A methionine on a target helix lies at the heart of this site, where side chains from the binder's first and second helices converge. The target is a DUF302 domain-containing protein from Bacillaceae, and the design is a 79-residue minibinder.

Target sequence: MYHYVVTSEKSAAELKDALYEVVPTIQFGILGELDLMAIMQKKGVDYNQASYAFEVCNPKRAKALIDQNPLAHMFLPCKVMIYEVDGTTHIGMPRPSTQAKMLEDDMLIELAKEVEDILIGAIDQIK

Starting binder: SDENLRQFMKTFLKMAAFYTFLLGDDERVAELFRGALDALRRLPPARRRRFARATRRAAEGESDDVQRAARLALRRLSS

Predicted complex (target, then binder):
Amino acid sequence: MYHYVVTSEKSAAELKDALYEVVPTIQFGILGELDLMAIMQKKGVDYNQASYAFEVCNPKRAKALIDQNPLAHMFLPCKVMIYEVDGTTHIGMPRPSTQAKMLEDDMLIELAKEVEDILIGAIDQIK
Amino acid sequence: SDENLRQFMKTFLKMAAFYTFLLGDDERVAELFRGALDALRRLPPARRRRFARATRRAAEGESDDVQRAARLALRRLSS
């Protein structure tokens, strides 16, 4: 399965606040936030539902992935998405283990799965 | 497998194309993905050829931004 996505009764704004609270507790940081609705509107694209992309990183784990396989640069940092579709809030992430499997690097898969499981745990905690 | 590499490259190219849309500048996109582009350039020649083939196939029929991202990757794979 290429991604992990769950729904929530919280608003996108509530999940965003919760994400900023939980991510440091798992030794990750949020490197960046993109407000995709605002970006699309600024570019003239008609889109009126909340949509956020977050770049999240644990620097020691990122280094371990890159040391194992430099092609990890092509899928790091990990992404977490929060978006609303017809009043339903979704939160999810692409699975870095899927990218590692495409590279067919067993040790990279294991390291990527560890990161993935930590982030899924955080998502499940706040949803 | 060659299909796995095609999917891997398609995912990367779509991400890079999205940032091209956001930033509007190929140089800024190349700076953002410098680590990834350097990793492609340092691949052994046989792997660079496999990745180049995967990249061309991943970009077939895709948007102009994906095609542009493919050209960035191919420049690193062909040197």

All structures and binding effects described here are computed predictions, not laboratory measurements. Each variant is made from the running best, initially the starting binder, and compared with it. Replacements are always in the binder, and target residues are marked as such.

Problem: In helix 1, N4 rests on target M102 and hydrogen-bonds to target E104, while T11 touches target Q99. What does N4→D + T11→L do?

Solution: The pair is predicted to diminish binding, and no reliable pose emerges. Aspartate may repel target E104, and leucine may suit the polar target Q99 poorly, but their effects cannot be separated.

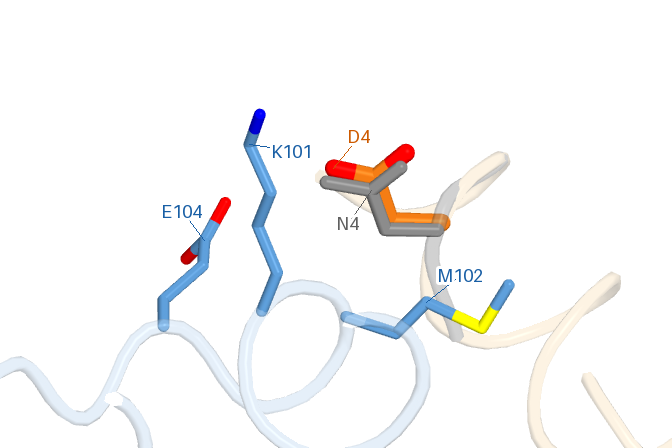
N4→D near target K101, M102 and E104, with the old side chain gray, the new one orange and target residues blue. The close-ups each come from a single predicted structure, whose polar contacts are dashed; the text follows the consensus of the predictions, so the two can differ.

Problem: F12, in helix 1, lies against the central methionine, target M74. How does F12→R fare?

Solution: The modelled interface deteriorates sharply, leaving the binder's placement uncertain. A charged side chain is probably costly to bury against methionine.

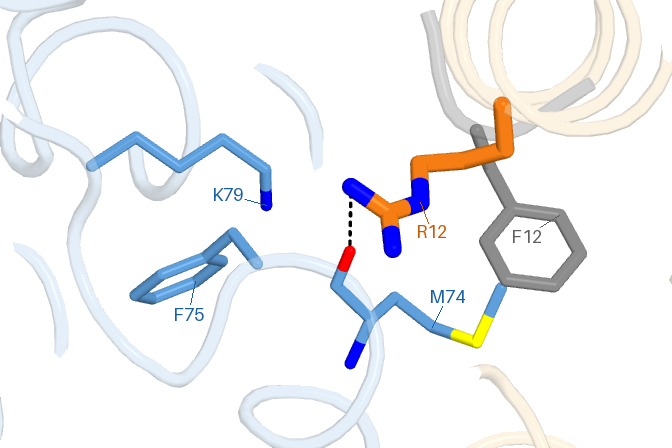
F12→R beside target M74, F75 and K79.

Problem: F8, in helix 1, nestles among target M74, Q99, M102 and L103, and A36, in helix 2, meets target H73 and M74. What follows from F8→Y + A36→D?

Solution: The predicted effect is strongly negative, with no dependable pose. Both replacements bring polar groups to a largely hydrophobic patch, so either could be responsible.

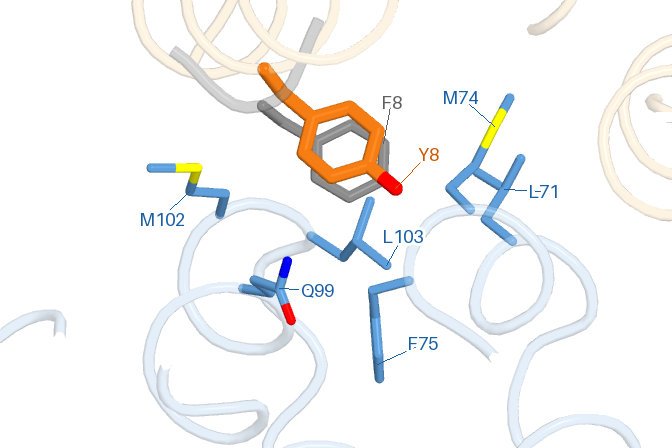
F8→Y among target L71, M74, F75, Q99, M102 and L103.

Problem: In helix 1, T11 contacts target Q99, and M15 only grazes target M74 and K79. What about T11→N + M15→Q?

Solution: This variant is predicted to boost binding and becomes the running best. N11 keeps the contact with target Q99 and adds a hydrogen bond to it, while Q15 hydrogen-bonds to the backbone of target M74. Elsewhere, F18 reaches target L34 and L43 leaves target L71. The amides plausibly satisfy polar groups at the interface, though neither can be credited alone.

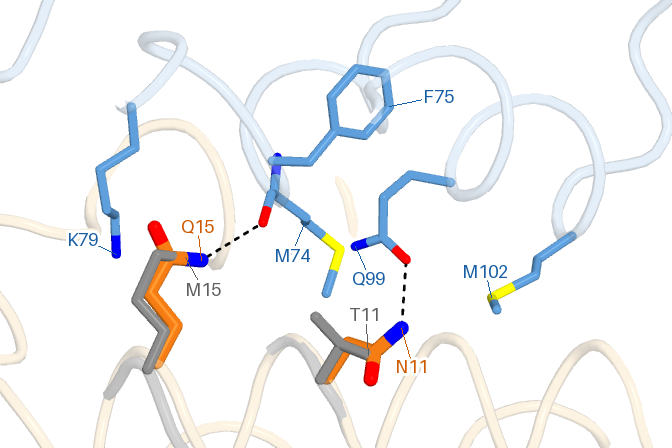
T11→N + M15→Q with target M74, F75, K79, Q99 and M102.

Problem: G35, in helix 2, scarcely reaches target H73. What happens with G35→V?

Solution: It is expected to reduce affinity greatly, and the complex cannot be modelled with confidence. There may be little room for a side chain here, although such a faint contact does not establish that.

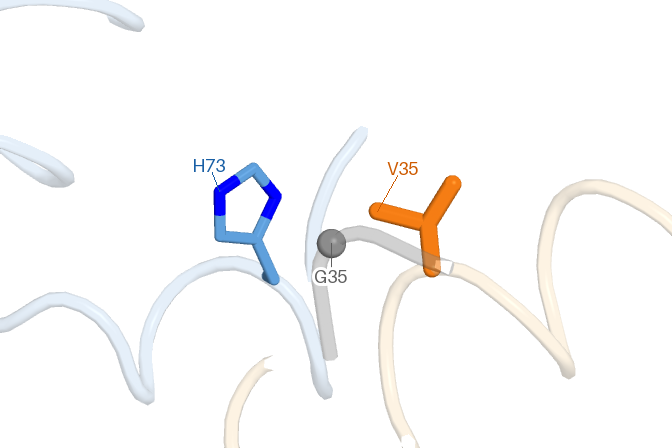
G35→V next to target H73.

Problem: F12 sits against target M74, and G35 skims target H73. How does F12→M + G35→N compare?

Solution: The combination is predicted to be very damaging and yields no trustworthy pose. Crowding at position 35 would fit the valine result, but losing the ring at position 12 may also matter.

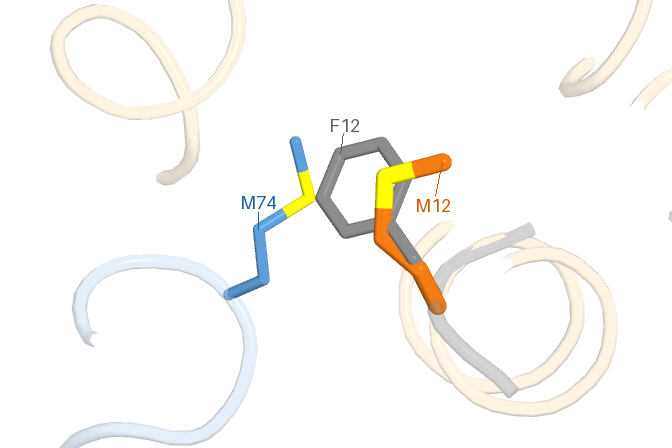
F12→M beside target M74.

Problem: A39, in helix 2, touches target P70 and L71. What comes of A39→F?

Solution: Predicted binding diminishes steeply, with no clear placement of the binder. The ring is probably too large for a spot where helix 2 approaches the target closely.

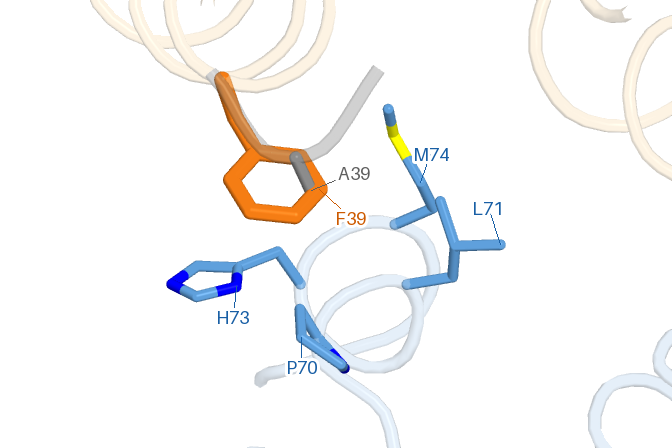
A39→F near target P70, L71, H73 and M74.

Problem: In helix 1, Q15 hydrogen-bonds to the backbone of target M74, and Y19 to target E55. What does Q15→F + Y19→A do?

Solution: The modelled interface deteriorates severely, and its geometry is uncertain. Neither new side chain can make those hydrogen bonds, a likely cause, though each replacement's share is unknown.

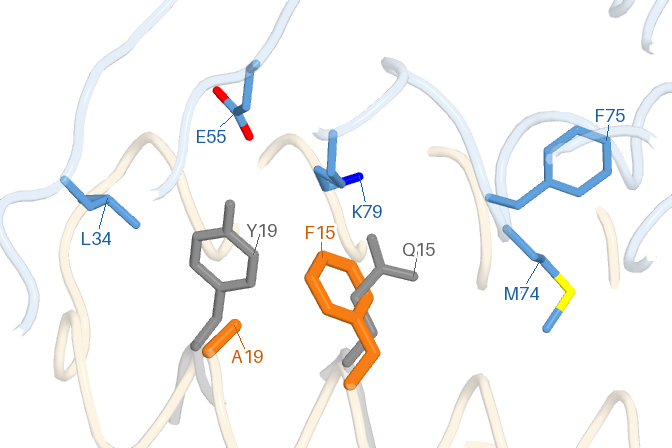
Q15→F + Y19→A with target L34, E55, M74, F75 and K79.

Problem: Q7, in helix 1, leans on target M102. How does Q7→Y turn out?

Solution: The predicted effect is negative. Tyrosine still touches target M102, but hydrogen bonds from N11 to target Q99 and from the F21 backbone to target K43 disappear, as does F18's contact with target L34. The bulky ring may shift the helix.

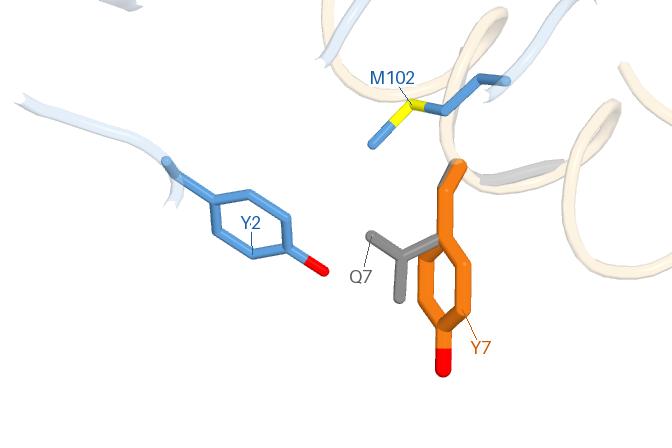
Q7→Y near target Y2 and M102.

Problem: S1, at the binder's N-terminus, hydrogen-bonds through its backbone to target E104. What is the effect of S1→M?

Solution: Affinity is expected to fall sharply, and no credible pose is found. The contacts do not explain this, since methionine has the same backbone.

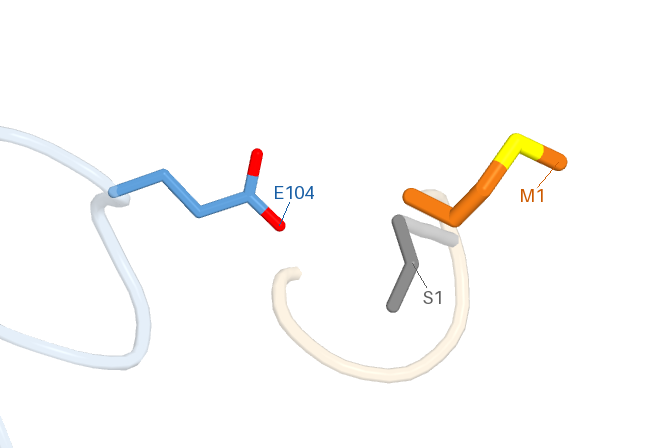
S1→M beside target E104.

Problem: F12 presses on target M74. What happens with F12→Y?

Solution: The replacement is predicted to be damaging. Tyrosine stays on target M74, but other contacts rearrange: Y19 takes over from F18 and L22 at target L34, and L43 from A39 at target L71. Accommodating the hydroxyl may reseat the binder less favorably.

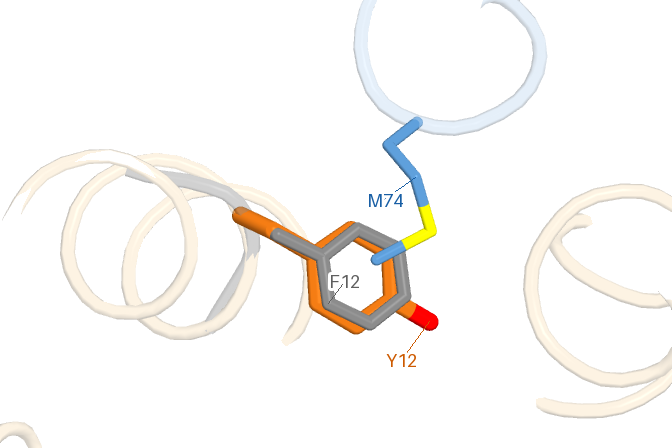
F12→Y with target M74.

Problem: N4 contacts target M102 and hydrogen-bonds to target E104. How does N4→L fare?

Solution: It is predicted to diminish binding. Leucine touches both target residues but offers no hydrogen bond, suggesting that a neutral donor suits this spot.

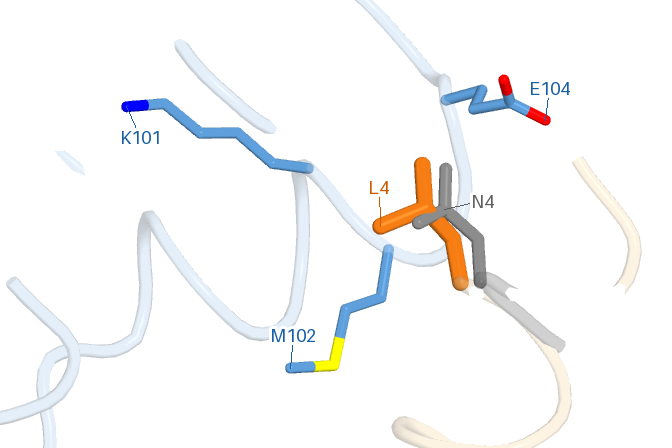
N4→L near target K101, M102 and E104.

Problem: L22, late in helix 1, lies against target L34 and I39. What follows from L22→A?

Solution: The modelled interface improves greatly, making this the running best. Alanine only brushes target L34, I39 and K43, but Y19 now meets target L34 and F21 meets target M40. Removing bulk probably lets these aromatic neighbors settle closer.

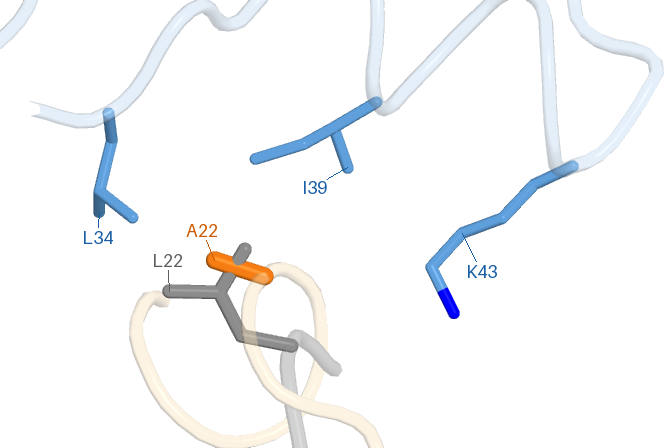
L22→A among target L34, I39 and K43.

Problem: F18, a helical turn earlier, touches target L34 and L36. What does F18→I do?

Solution: This replacement is expected to enhance affinity and joins the running best. Isoleucine makes only glancing contact with those residues, while Q15 comes to rest on target K79 and A22 on target L34. Again, a smaller side chain may let the helix seat better.

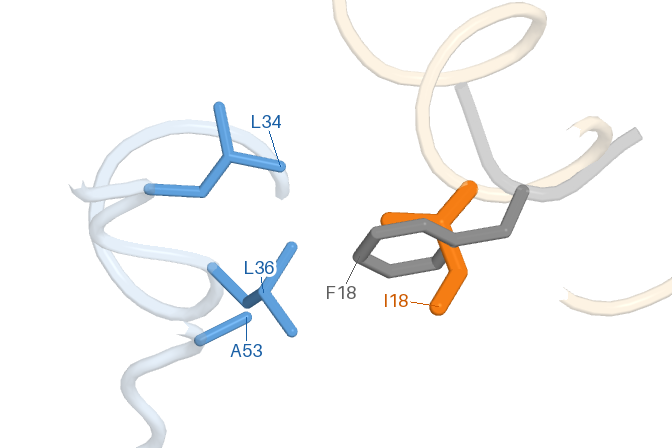
F18→I near target L34, L36 and A53.

Problem: L43, in the loop after helix 2, contacts target L71 in the running best. What about L43→A?

Solution: The predicted effect is strongly negative, and the pose is unreliable. Alanine is probably too short to maintain this hydrophobic contact.

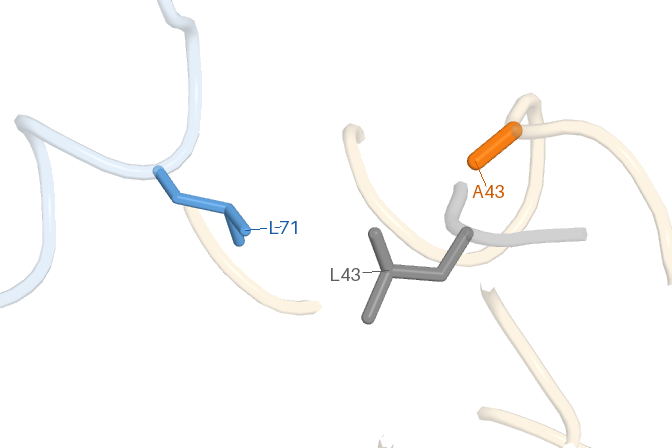
L43→A beside target L71.

Problem: F8 now sits among target M74, F75, Q99, M102 and L103. How does F8→L compare?

Solution: The modelled interface deteriorates. Leucine retains only target M102 and L103, and N11 leaves target Q99 to hydrogen-bond with target Y2. The ring appears necessary to span this pocket.

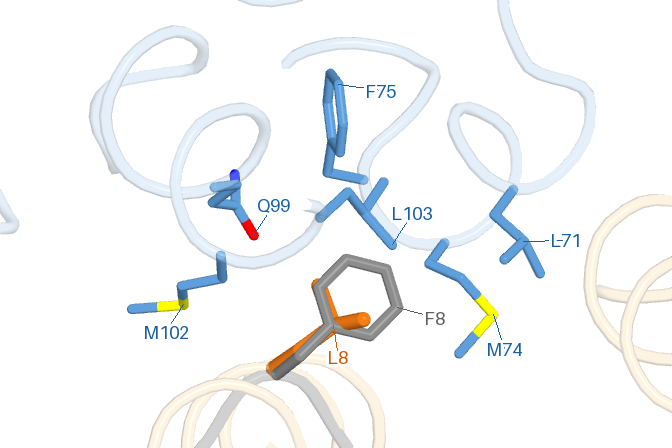
F8→L among target L71, M74, F75, Q99, M102 and L103.

Problem: Q7 rests on target M102. What comes of Q7→L?

Solution: It is predicted to be tolerated, with essentially no change, so the running best keeps Q7. Leucine preserves the contact, though N11 loses its hydrogen bond to target Q99. Position 7 seems to accept leucine more readily than a large ring.

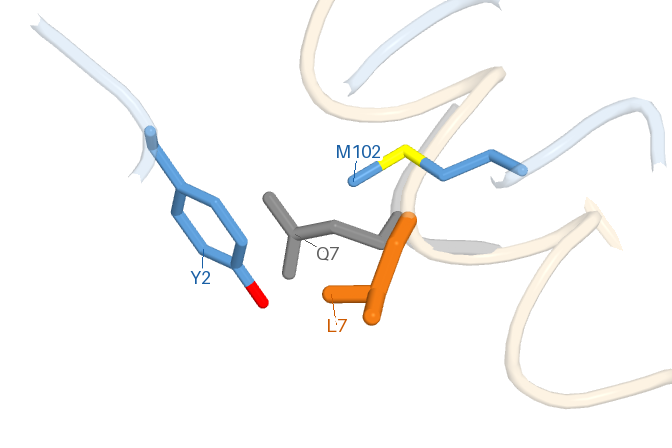
Q7→L near target Y2 and M102.

Problem: In helix 1, M9 touches target M74, while N11 contacts and hydrogen-bonds to target Q99. What does M9→Y + N11→L do?

Solution: The pair is expected to reduce affinity greatly, with no dependable structure. Tyrosine may crowd target M74, or leucine may suit target Q99 poorly. Both variants carrying L11 fare worse, but neither isolates it.

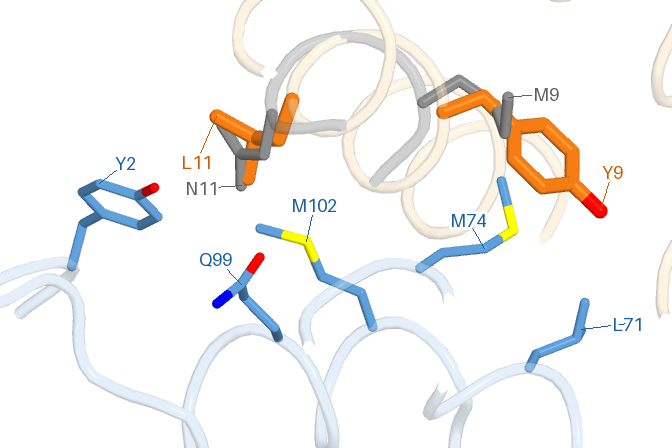
M9→Y + N11→L with target Y2, L71, M74, Q99 and M102.

The overall best design carries T11→N + M15→Q + F18→I + L22→A. Its interface is modelled with confidence, and it is predicted to bind far better than the starting binder.

Final binder: SDENLRQFMKNFLKQAAIYTFALGDDERVAELFRGALDALRRLPPARRRRFARATRRAAEGESDDVQRAARLALRRLSS

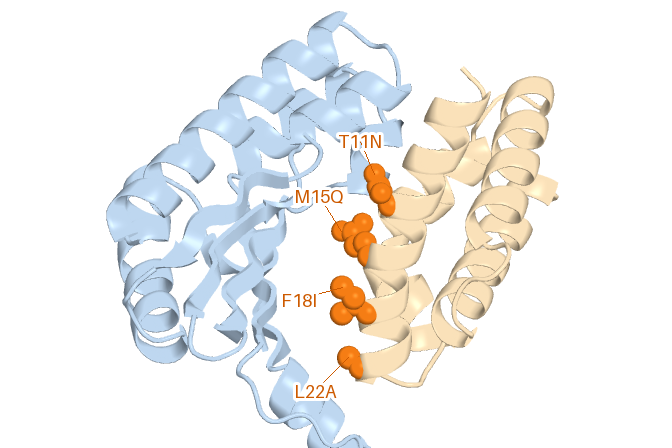
The final complex, with the target pale blue, the binder pale orange and side chains that differ from the start as orange spheres.

The predictions favor a hydrophobic core around target M74, built from binder F8, M9, F12, A36 and L40, with L43 and F51 covering target L71. Phenylalanine is preferred at positions 8 and 12, and leucine over alanine at 43. Helix 2 does best with its small residues at 35, 36 and 39, although position 36 is never varied alone.

Around that core, the favored design supplies hydrogen bonds: N4 and the S1 backbone to target E104, N11 to target Q99, Q15 to target K79 and the target M74 backbone, and Y19 to target E55. Near target L34, the predictions prefer less bulk, with isoleucine at binder position 18 and alanine at 22, while F21 lies against target I39, M40 and K43.

The predictions argue against charge or a hydroxyl at binder position 12, large rings at 7 and 39, valine at 35, leucine at 4 or 8, and methionine at 1.